# Shaping an antibody Fv against a Chlorophyta ferroxidase

The target is a ferroxidase from Chlorophyta, possibly one domain of it: MESVSEKMEAYVEENDVEGGDVEYSQGVLTVRLGPKGTFVVNKQTPNRQIWLSSPVSGPFRFDFASGRWVYHRDGRDLVRQLEEEVGGLVGAPLRLD

The starting Fv, with VH and VL each numbered sequentially: VH: QVQLQQSGAELVKPGASVKLSCKASGYTFTTLSMQWVKQRPGQGLEWIGEIVPRLGTTNYNQKFKGKATLTVDTSSSTAYMQLSSLTSEDSAVYYCANLSQDIAYWGQGTTLTVSS VL: DVVMTQTPLSLPVSLGDQASISCRSSQSSVLPNGSVTYHWYLQKPGQSPKLLIYKLSNRASGVPDRFSGSGSGTDFTLKISRVEAEDLGVYFCSQLDFDTITFGGGTKLEIK

The predicted pose of the binder on its target:
């Protein structure tokens, strides 16, 4: 998710997030928000999945369905989940799409 | 309103198999995974496994591999659990459930008694 | 395998008392933050479990504010500030990870 990485980098920089850092390497996006926590988004290409470790709501395995990444247990959307939780922790709106 | 309606009580002999059902209503069946949970009398809850109805994929507690088989029929919005080679240790209440980070819908439970 | 250890196994109380139930996960502390989350359930006699607390500290819909959850790492606690008769039953903690769900052994909250 290079587009997500670029938007996340800009967001963290624009809001001057304490301890903020965004790294994207080999399908792994790491979003560090200092004392607020670290999100890890890991692309699982062989399985066509994305795994999220959220410091707010824990683990997610997302499957690709109809142009969206959906959580296998309850159908929630990856992008919306990130926007809500990262935006909530930073205190500023985040748009990733 | 989400409802999970489970099949009625079963009395079976050791060595047999049984197939328990869980009919879902009040939501789009393919959007929530179905979990199965065992509770022996006076004891705690044991997670058996889950099935993702959209894909038919399953994930089992290692303890129940070979014992439990999970399937779905999406046309009837029904999940099934087959238990094989029954022993007295399989006598329990079995629940179907939709469980996630902030969702928990439980069926009413099915009592299985394995007796000679 | 992950083991969820609840203490105490039985908790006798008088109505109006504060109650505290602890849960510990055997999950290694070296696991990445956010690779698990924790819930609490209440099972009243003859009923299915009901969600009480999700994601460590969030009350489920309809759950009174006398219930609170807290914790850090692999140790977490459910507190009831003023026990009422409707609170009696068996409390289960639960861990949710990427692949599995694990339940604790239960704590029976009962009248002295």
């Amino acid at each position: 998710m290079e587009s997500v990485s670029e938007k996340m980098e800009a967001y963290v920089e624009e809001n001057d997030v304490e301890g903020g850092d965004v790294e994207y390497s080999q399908g792994v996006l790491t979003v560090r928000l200092g004392p607020k926590g670290t999100f890890v988004v890991n692309k699982q290409t062989p399985n066509r999945q994305i795994w999220l470790s959220s410091p707010v709501s824990g683990p997610f395995r997302f499957d690709f369905a109809s142009g969206r990444w959906v959580y296998h247990r309850d159908g929630r959307d990856l992008v919306r989940q990130l926007e809500e939780e990262v935006g909530g922790l930073v205190g500023a709106p985040l748009r990733l799409d | 309103q989400v409802q999970l309606q489970q099949s009625g009580a079963e009395l079976v002999k050791p060595g047999a198999s049984v197939k328990l059902s869980c009919k879902a209503s009040g939501y789009t069946f393919t959007t929530l995974s179905m979990q199965w949970v065992k509770q022996r009398p006076g004891q705690g809850l044991e997670w058996i496994g889950e099935i993702v109805p959209r894909l038919g994929t399953t994930n089992y507690n290692q303890k129940f591999k070979g014992k439990a088989t999970l399937t779905v029929d999406t046309s009837s919005s029904t999940a099934y659990m087959q238990l094989s080679s029954l022993t007295s240790e399989d006598s329990a209440v079995y629940y179907c459930a939709n469980l996630s980070q902030d969702i928990a819908y439980w069926g009413q439970g099915t009592t299985l008694t394995v007796s000679s | 395998d992950v083991v969820m250890t609840q203490t105490p196994l039985s908790l006798p109380v008088s109505l109006g008392d504060q109650a505290s139930i602890s849960c510990r996960s055997s999950q290694s502390s070296v696991l990445p933050n956010g690779s698990v989350t924790y819930h609490w359930y209440l099972q009243k006699p003859g009923q299915s479990p009901k969600l009480l607390i999700y994601k460590l500290s969030n009350r489920a819909s309809g759950v009174p504010d006398r219930f609170s959850g807290s914790g850090s790492g692999t140790d977490f606690t459910l507190k009831i500030s003023r026990v009422e008769a409707e609170d009696l039953g068996v409390y289960f903690c639960s861990q949710l990870d990427f692949d599995t769900i694990t339940f604790g052994g239960g704590t029976k909250l009962e009248i002295k």

All structures here are computer models, and the binding outcomes are predictions drawn from them rather than measurements.

## The VH loops and their VL neighbors

The first step is VH L32I, in CDR-H1, and predicted binding is essentially unchanged. Isoleucine rests against target D74 just as leucine does, while the backbone hydrogen bond from VH S33 shifts from target R73 to H72. Either aliphatic shape seems to serve. The starting design remains the template, meaning the best design so far, on which each step builds.

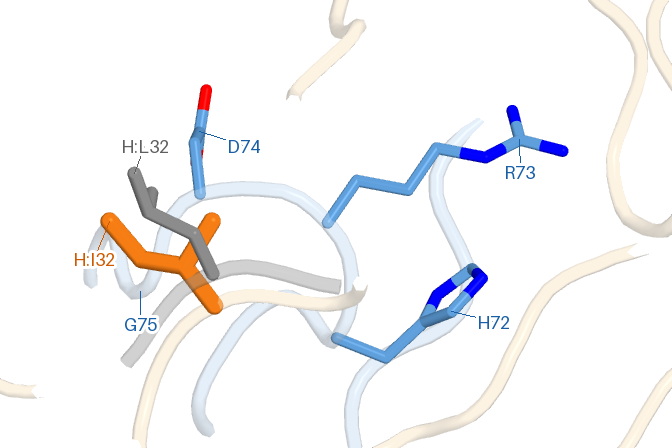
VH L32I near target H72, R73, D74 and G75, with the old side chain gray, the new one orange and target residues blue. These views use one predicted model apiece and draw its polar contacts as dashes; the discussion ignores those that don't recur across predictions.

With VH L55P/VL F98Y, computed binding goes down sharply, and no reliable complex emerges. In the template, VH L55 only grazes target D63, whereas VL F98 lies against target W51, L52, P59 and F60. A tyrosine hydroxyl may fit that nonpolar patch poorly, or proline may distort CDR-H2. The two effects cannot be separated, and both replacements are dropped.

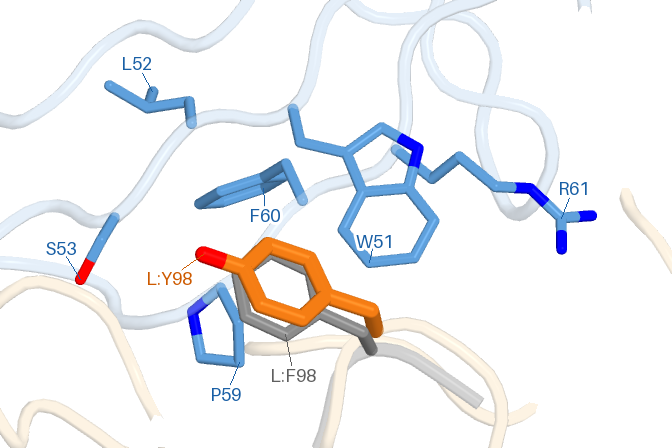
VL F98Y beside target W51, L52, P59 and F60.

VH D102W, in CDR-H3, is predicted to improve binding. The aspartate forms a salt bridge with target R76 but also sits near the like charge of target D74. Tryptophan gives up the bridge, removes that repulsion and spreads over target S57, F60 and R76. A broad ring suits both aromatic neighbors and the flat face of an arginine, which probably contributes to the gain. VH W102 enters the template.

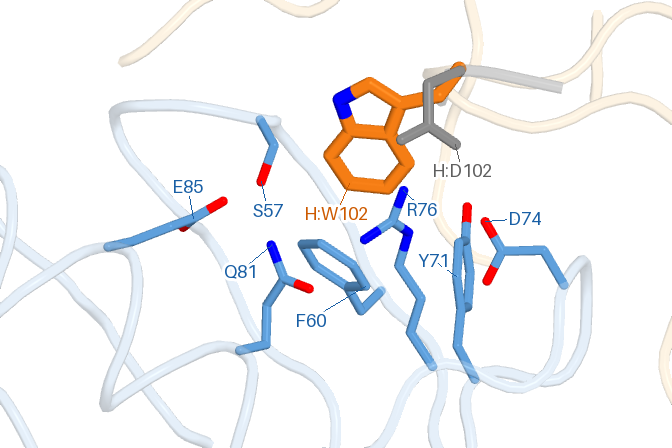
VH D102W with target S57, F60, D74 and R76.

For VH L99A/VL L31T, predicted binding is greatly reduced, and the model finds no dependable placement. VH L99 has only marginal contact with target R73, while VL L31 covers target S53, G58 and P59. Both replacements shrink a leucine, perhaps removing support within CDR-H3 or nonpolar contact from CDR-L1. Neither can be blamed individually, and the template keeps both leucines.

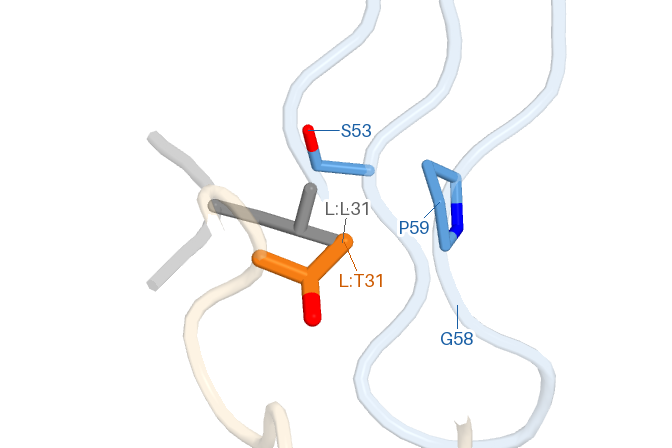
VL L31T next to target S53, G58 and P59.

## Along the target loop from H72 to R76

VH S33R is predicted to impair binding severely and is discarded. The serine sits close enough for a main-chain hydrogen bond with target R73. The variant yields no trustworthy pose, so the cause must be inferred: a long side chain may not fit so near the loop, and its positive charge would face another arginine.

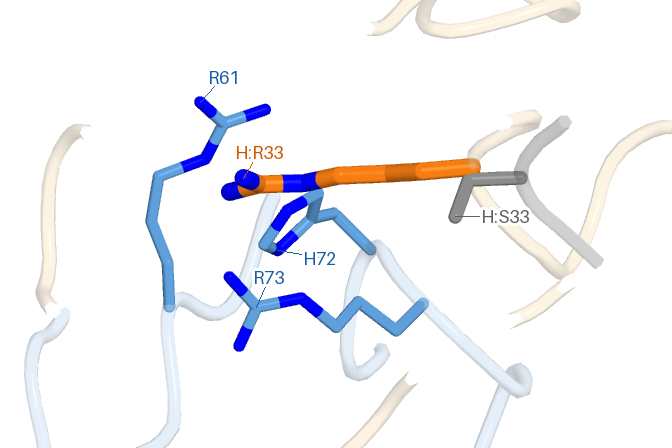
VH S33R laid onto the template's pose, near target R61, H72 and R73.

The next step, VH L32R/W102K, sends computed binding far down. VH R32 still lies against target D74 but makes no salt bridge. VH K102 loses the tryptophan's contacts with target S57 and F60 and hardly reaches R76, whose charge it shares. Losing the ring is a plausible cause, consistent with the D102W result, although R32 may contribute. The template is unchanged.

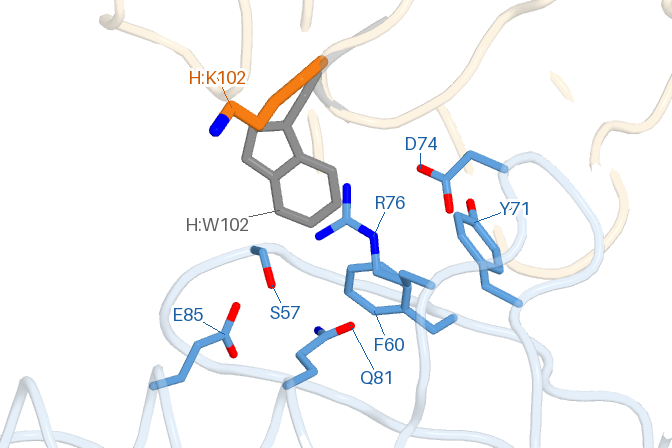
VH W102K with target S57, F60, D74 and R76.

After VH S100D, predicted binding is strongly reduced, so serine stays. That serine hydrogen-bonds to target D74 and nestles against it. Aspartate instead forms a salt bridge with target R73, while CDR-H1 loses its backbone bonds to target G75 and R73 and its contact with D74. Putting an acid beside D74 probably disturbs the fit along the whole loop. A new salt bridge need not repay what it displaces.

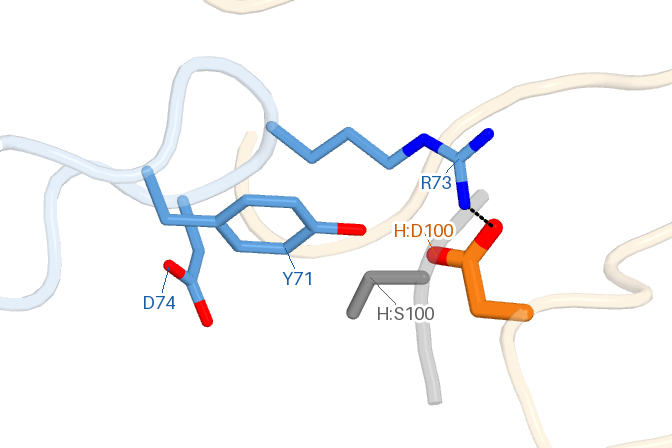
VH S100D near target Y71, R73 and D74.

Computed binding also goes down steeply with VH S33N, which is not kept. Asparagine preserves the backbone bond to target R73 and adds contact with H72 and R73, while VL L96 loses touch with target P59. These changes hardly explain so large a fall. Taken with S33R, however, the result suggests that this position has little room for anything larger than serine.

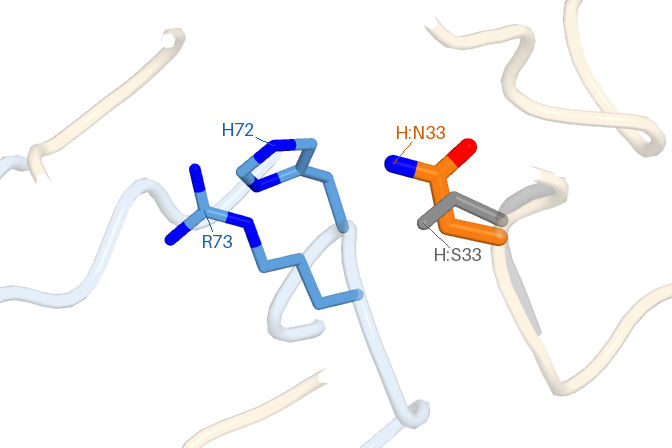
VH S33N beside target H72 and R73.

## The surface around target P59 and Y71

VH Q101V/VL N33Y leaves predicted binding about where it was, and the template stands. VH Q101 hydrogen-bonds to the target backbone at S57 and P59 and to Y71; valine trades these bonds for nonpolar contact with F60 and Y71. In CDR-L1, tyrosine keeps the asparagine's contact with target T38 and V40 but loses its bonds to the T38 and S53 backbone. These hydrogen bonds appear dispensable in this combination, though one replacement could be offsetting the other.

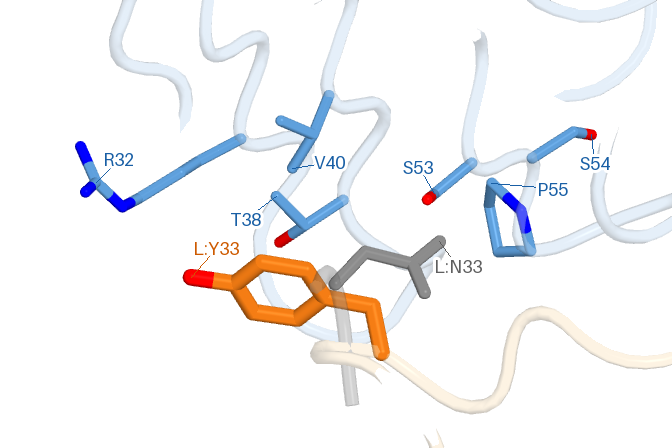
VL N33Y with target T38, V40 and S53.

VH Q101W is predicted to impair binding and is set aside. The ring contacts target S57, F60 and Y71 without making the glutamine's hydrogen bonds. Meanwhile, VH W102 loses target S57, and VH T31 loses its backbone bond to target G75. Since the valine variant also lacks the glutamine's bonds yet holds level, bulk that displaces neighbors is the likelier problem.

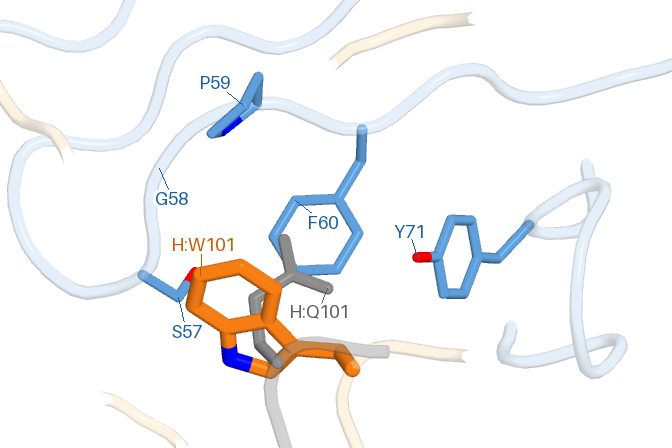
VH Q101W among target S57, P59, F60 and Y71.

## Around target R61 and R73

With VL D99T, in CDR-L3, computed binding goes up. The aspartate forms a salt bridge with target R61 in the starting model, but in the current template it only brushes W51, R61 and R73, as does threonine. Elsewhere, VL T37 shifts from target P59 to G58. The contacts offer no clear explanation, though shedding a charge without a close partner may help. VL T99 is carried forward.

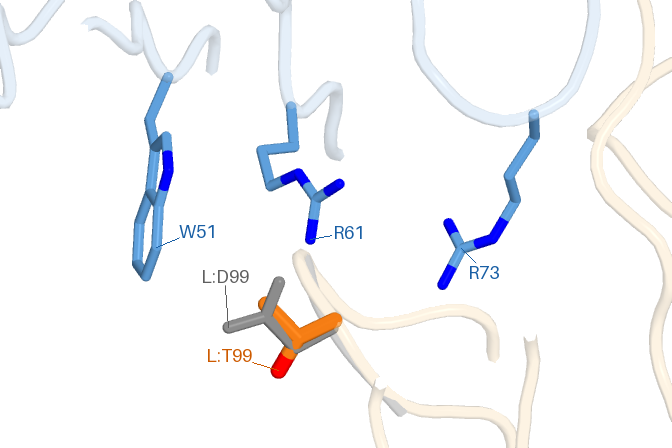
VL D99T near target W51, R61 and R73.

Predicted binding is heavily reduced by VH S100G/VL L31D, for which no convincing complex forms. Glycine removes the hydroxyl that bonds to target D74 and may loosen CDR-H3. Aspartate puts a charge where leucine meets target S53, G58 and P59. Either could be responsible, and neither is adopted. Like L31T, this replacement of VL L31 is never tested alone.

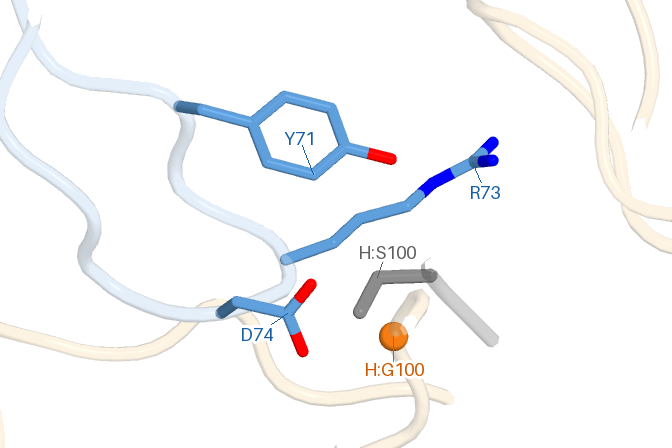
VH S100G beside target Y71, R73 and D74.

VH E50T, in CDR-H2, is predicted to impair binding drastically, leaving no credible pose. The glutamate hydrogen-bonds to target H72, and in the starting model it also pairs with R73. Threonine is shorter and uncharged, so it probably can neither reach the histidine nor balance the arginine. The template retains E50.

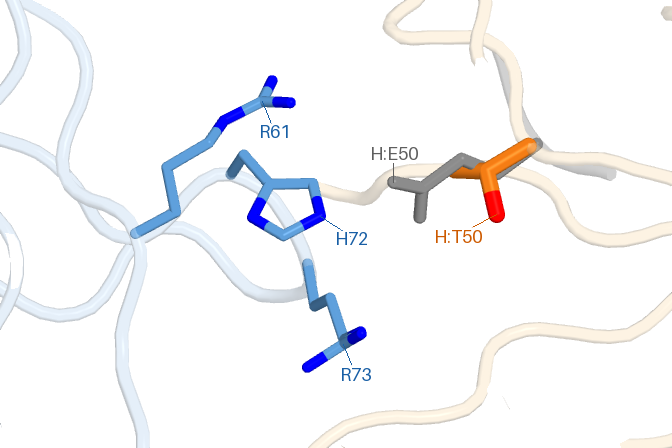
VH E50T laid onto the template's pose, near target R61, H72 and R73.

Computed binding goes down with VL L96M, so leucine remains. Both side chains lean on target R73, and the other changes are small shifts in CDR-L1. The contacts do not account for the loss, but branched leucine may hold its place better than flexible methionine.

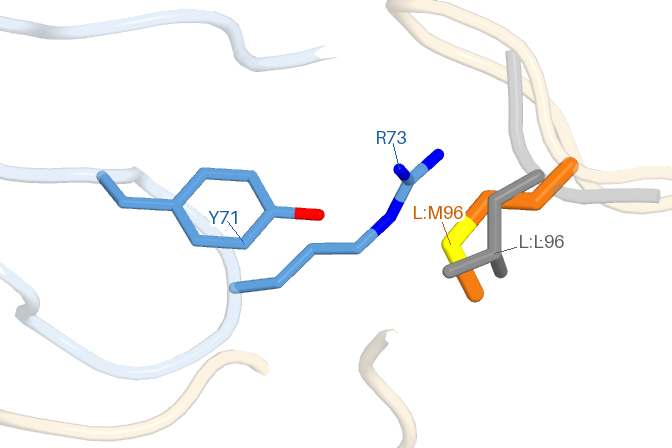
VL L96M next to target Y71 and R73.

Under VH L99D, predicted binding is reduced by a wide margin, and the replacement is dropped. Aspartate, like leucine, scarcely meets target R73, yet VH W102 loses its contacts with target S57, F60 and R76. The leucine may therefore support the shape of CDR-H3, which would also fit the fall seen with the pair containing L99A. A residue can matter while making little direct contact.

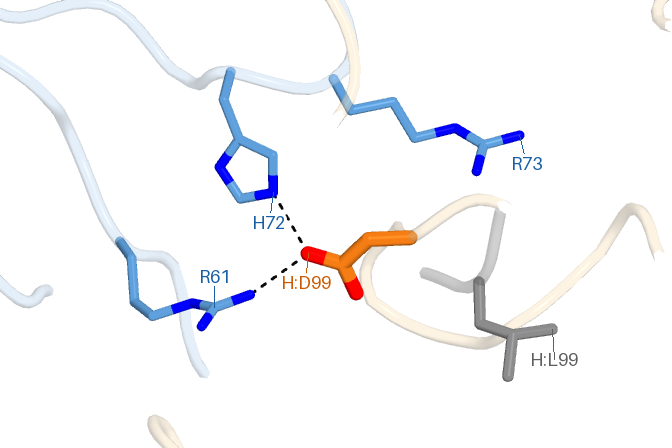
VH L99D, with the old binder laid onto the new pose, near target R61, H72 and R73.

With VH N59D/VL N33Q, predicted binding is improved. In CDR-H2, the asparagine makes only glancing contact with target R61, while aspartate forms a salt bridge with it. VL Q33 leaves the asparagine's contacts with target T38, V40 and S53 and settles against P55. CDR-L3 gains contact with target W51, L52 and P59, as VL L31 withdraws from G58 and P59. The salt bridge is an attractive explanation, but neither replacement is tested alone. Both enter the template.

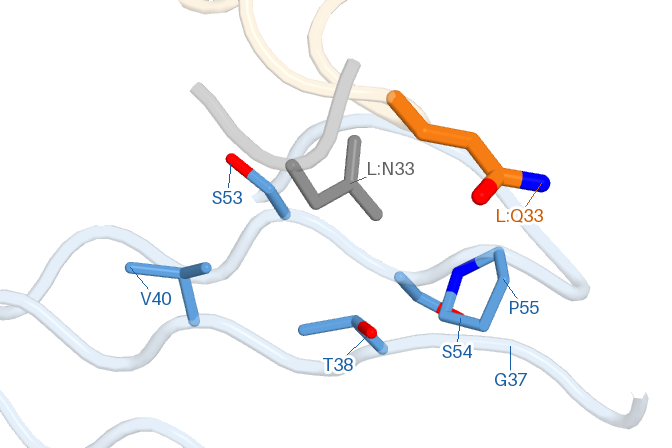
VL N33Q with target T38, V40, S53 and P55.

## The whole interface

The best design overall carries VH N59D/D102W and VL N33Q/D99T. Its predicted binding is greatly improved over the start, and its interface is modeled with confidence.

The final sequences: VH: QVQLQQSGAELVKPGASVKLSCKASGYTFTTLSMQWVKQRPGQGLEWIGEIVPRLGTTDYNQKFKGKATLTVDTSSSTAYMQLSSLTSEDSAVYYCANLSQWIAYWGQGTTLTVSS VL: DVVMTQTPLSLPVSLGDQASISCRSSQSSVLPQGSVTYHWYLQKPGQSPKLLIYKLSNRASGVPDRFSGSGSGTDFTLKISRVEAEDLGVYFCSQLDFTTITFGGGTKLEIK

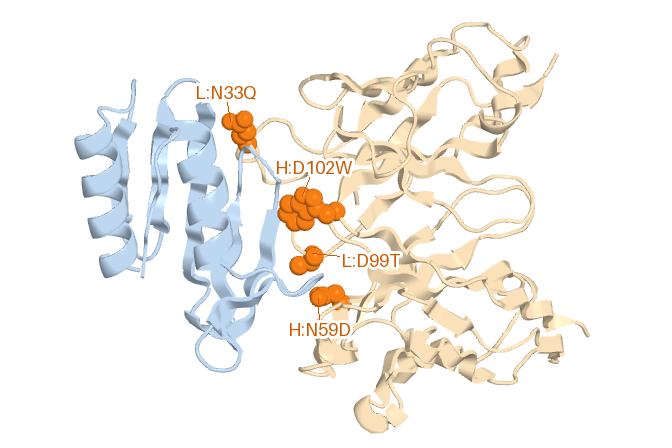
The final complex, with the target pale blue, the binder pale orange and side chains that differ from the start as orange spheres.

The predictions favor a close fit along the target loop from H72 to R76. The backbones of VH T31, VH S33 and VL D97 bond to it, with a small side chain preferred at VH 33. Target D74 suits a small hydrogen-bond donor at VH 100 and leucine or isoleucine at VH 32. Acidic side chains belong where they reach basic partners without crowding D74: VH E50 at target H72 and R73 and, less certainly, VH D59 at R61.

Nearby, the models favor a broad aromatic at VH 102, across target S57, F60 and R76, and a smaller neighbor such as glutamine at VH 101. Leucine is preferred at VH 99 and VL 96, and threonine over aspartate at VL 99. VL F98 covers target W51, L52, P59 and F60 and is prudent to keep, as is VL L31, although the evidence for both comes from paired replacements.

The predictions argue against enlarging VH 33, placing tryptophan at VH 101, removing the acid at VH 50, or putting aspartate at VH 99, 100 or 102.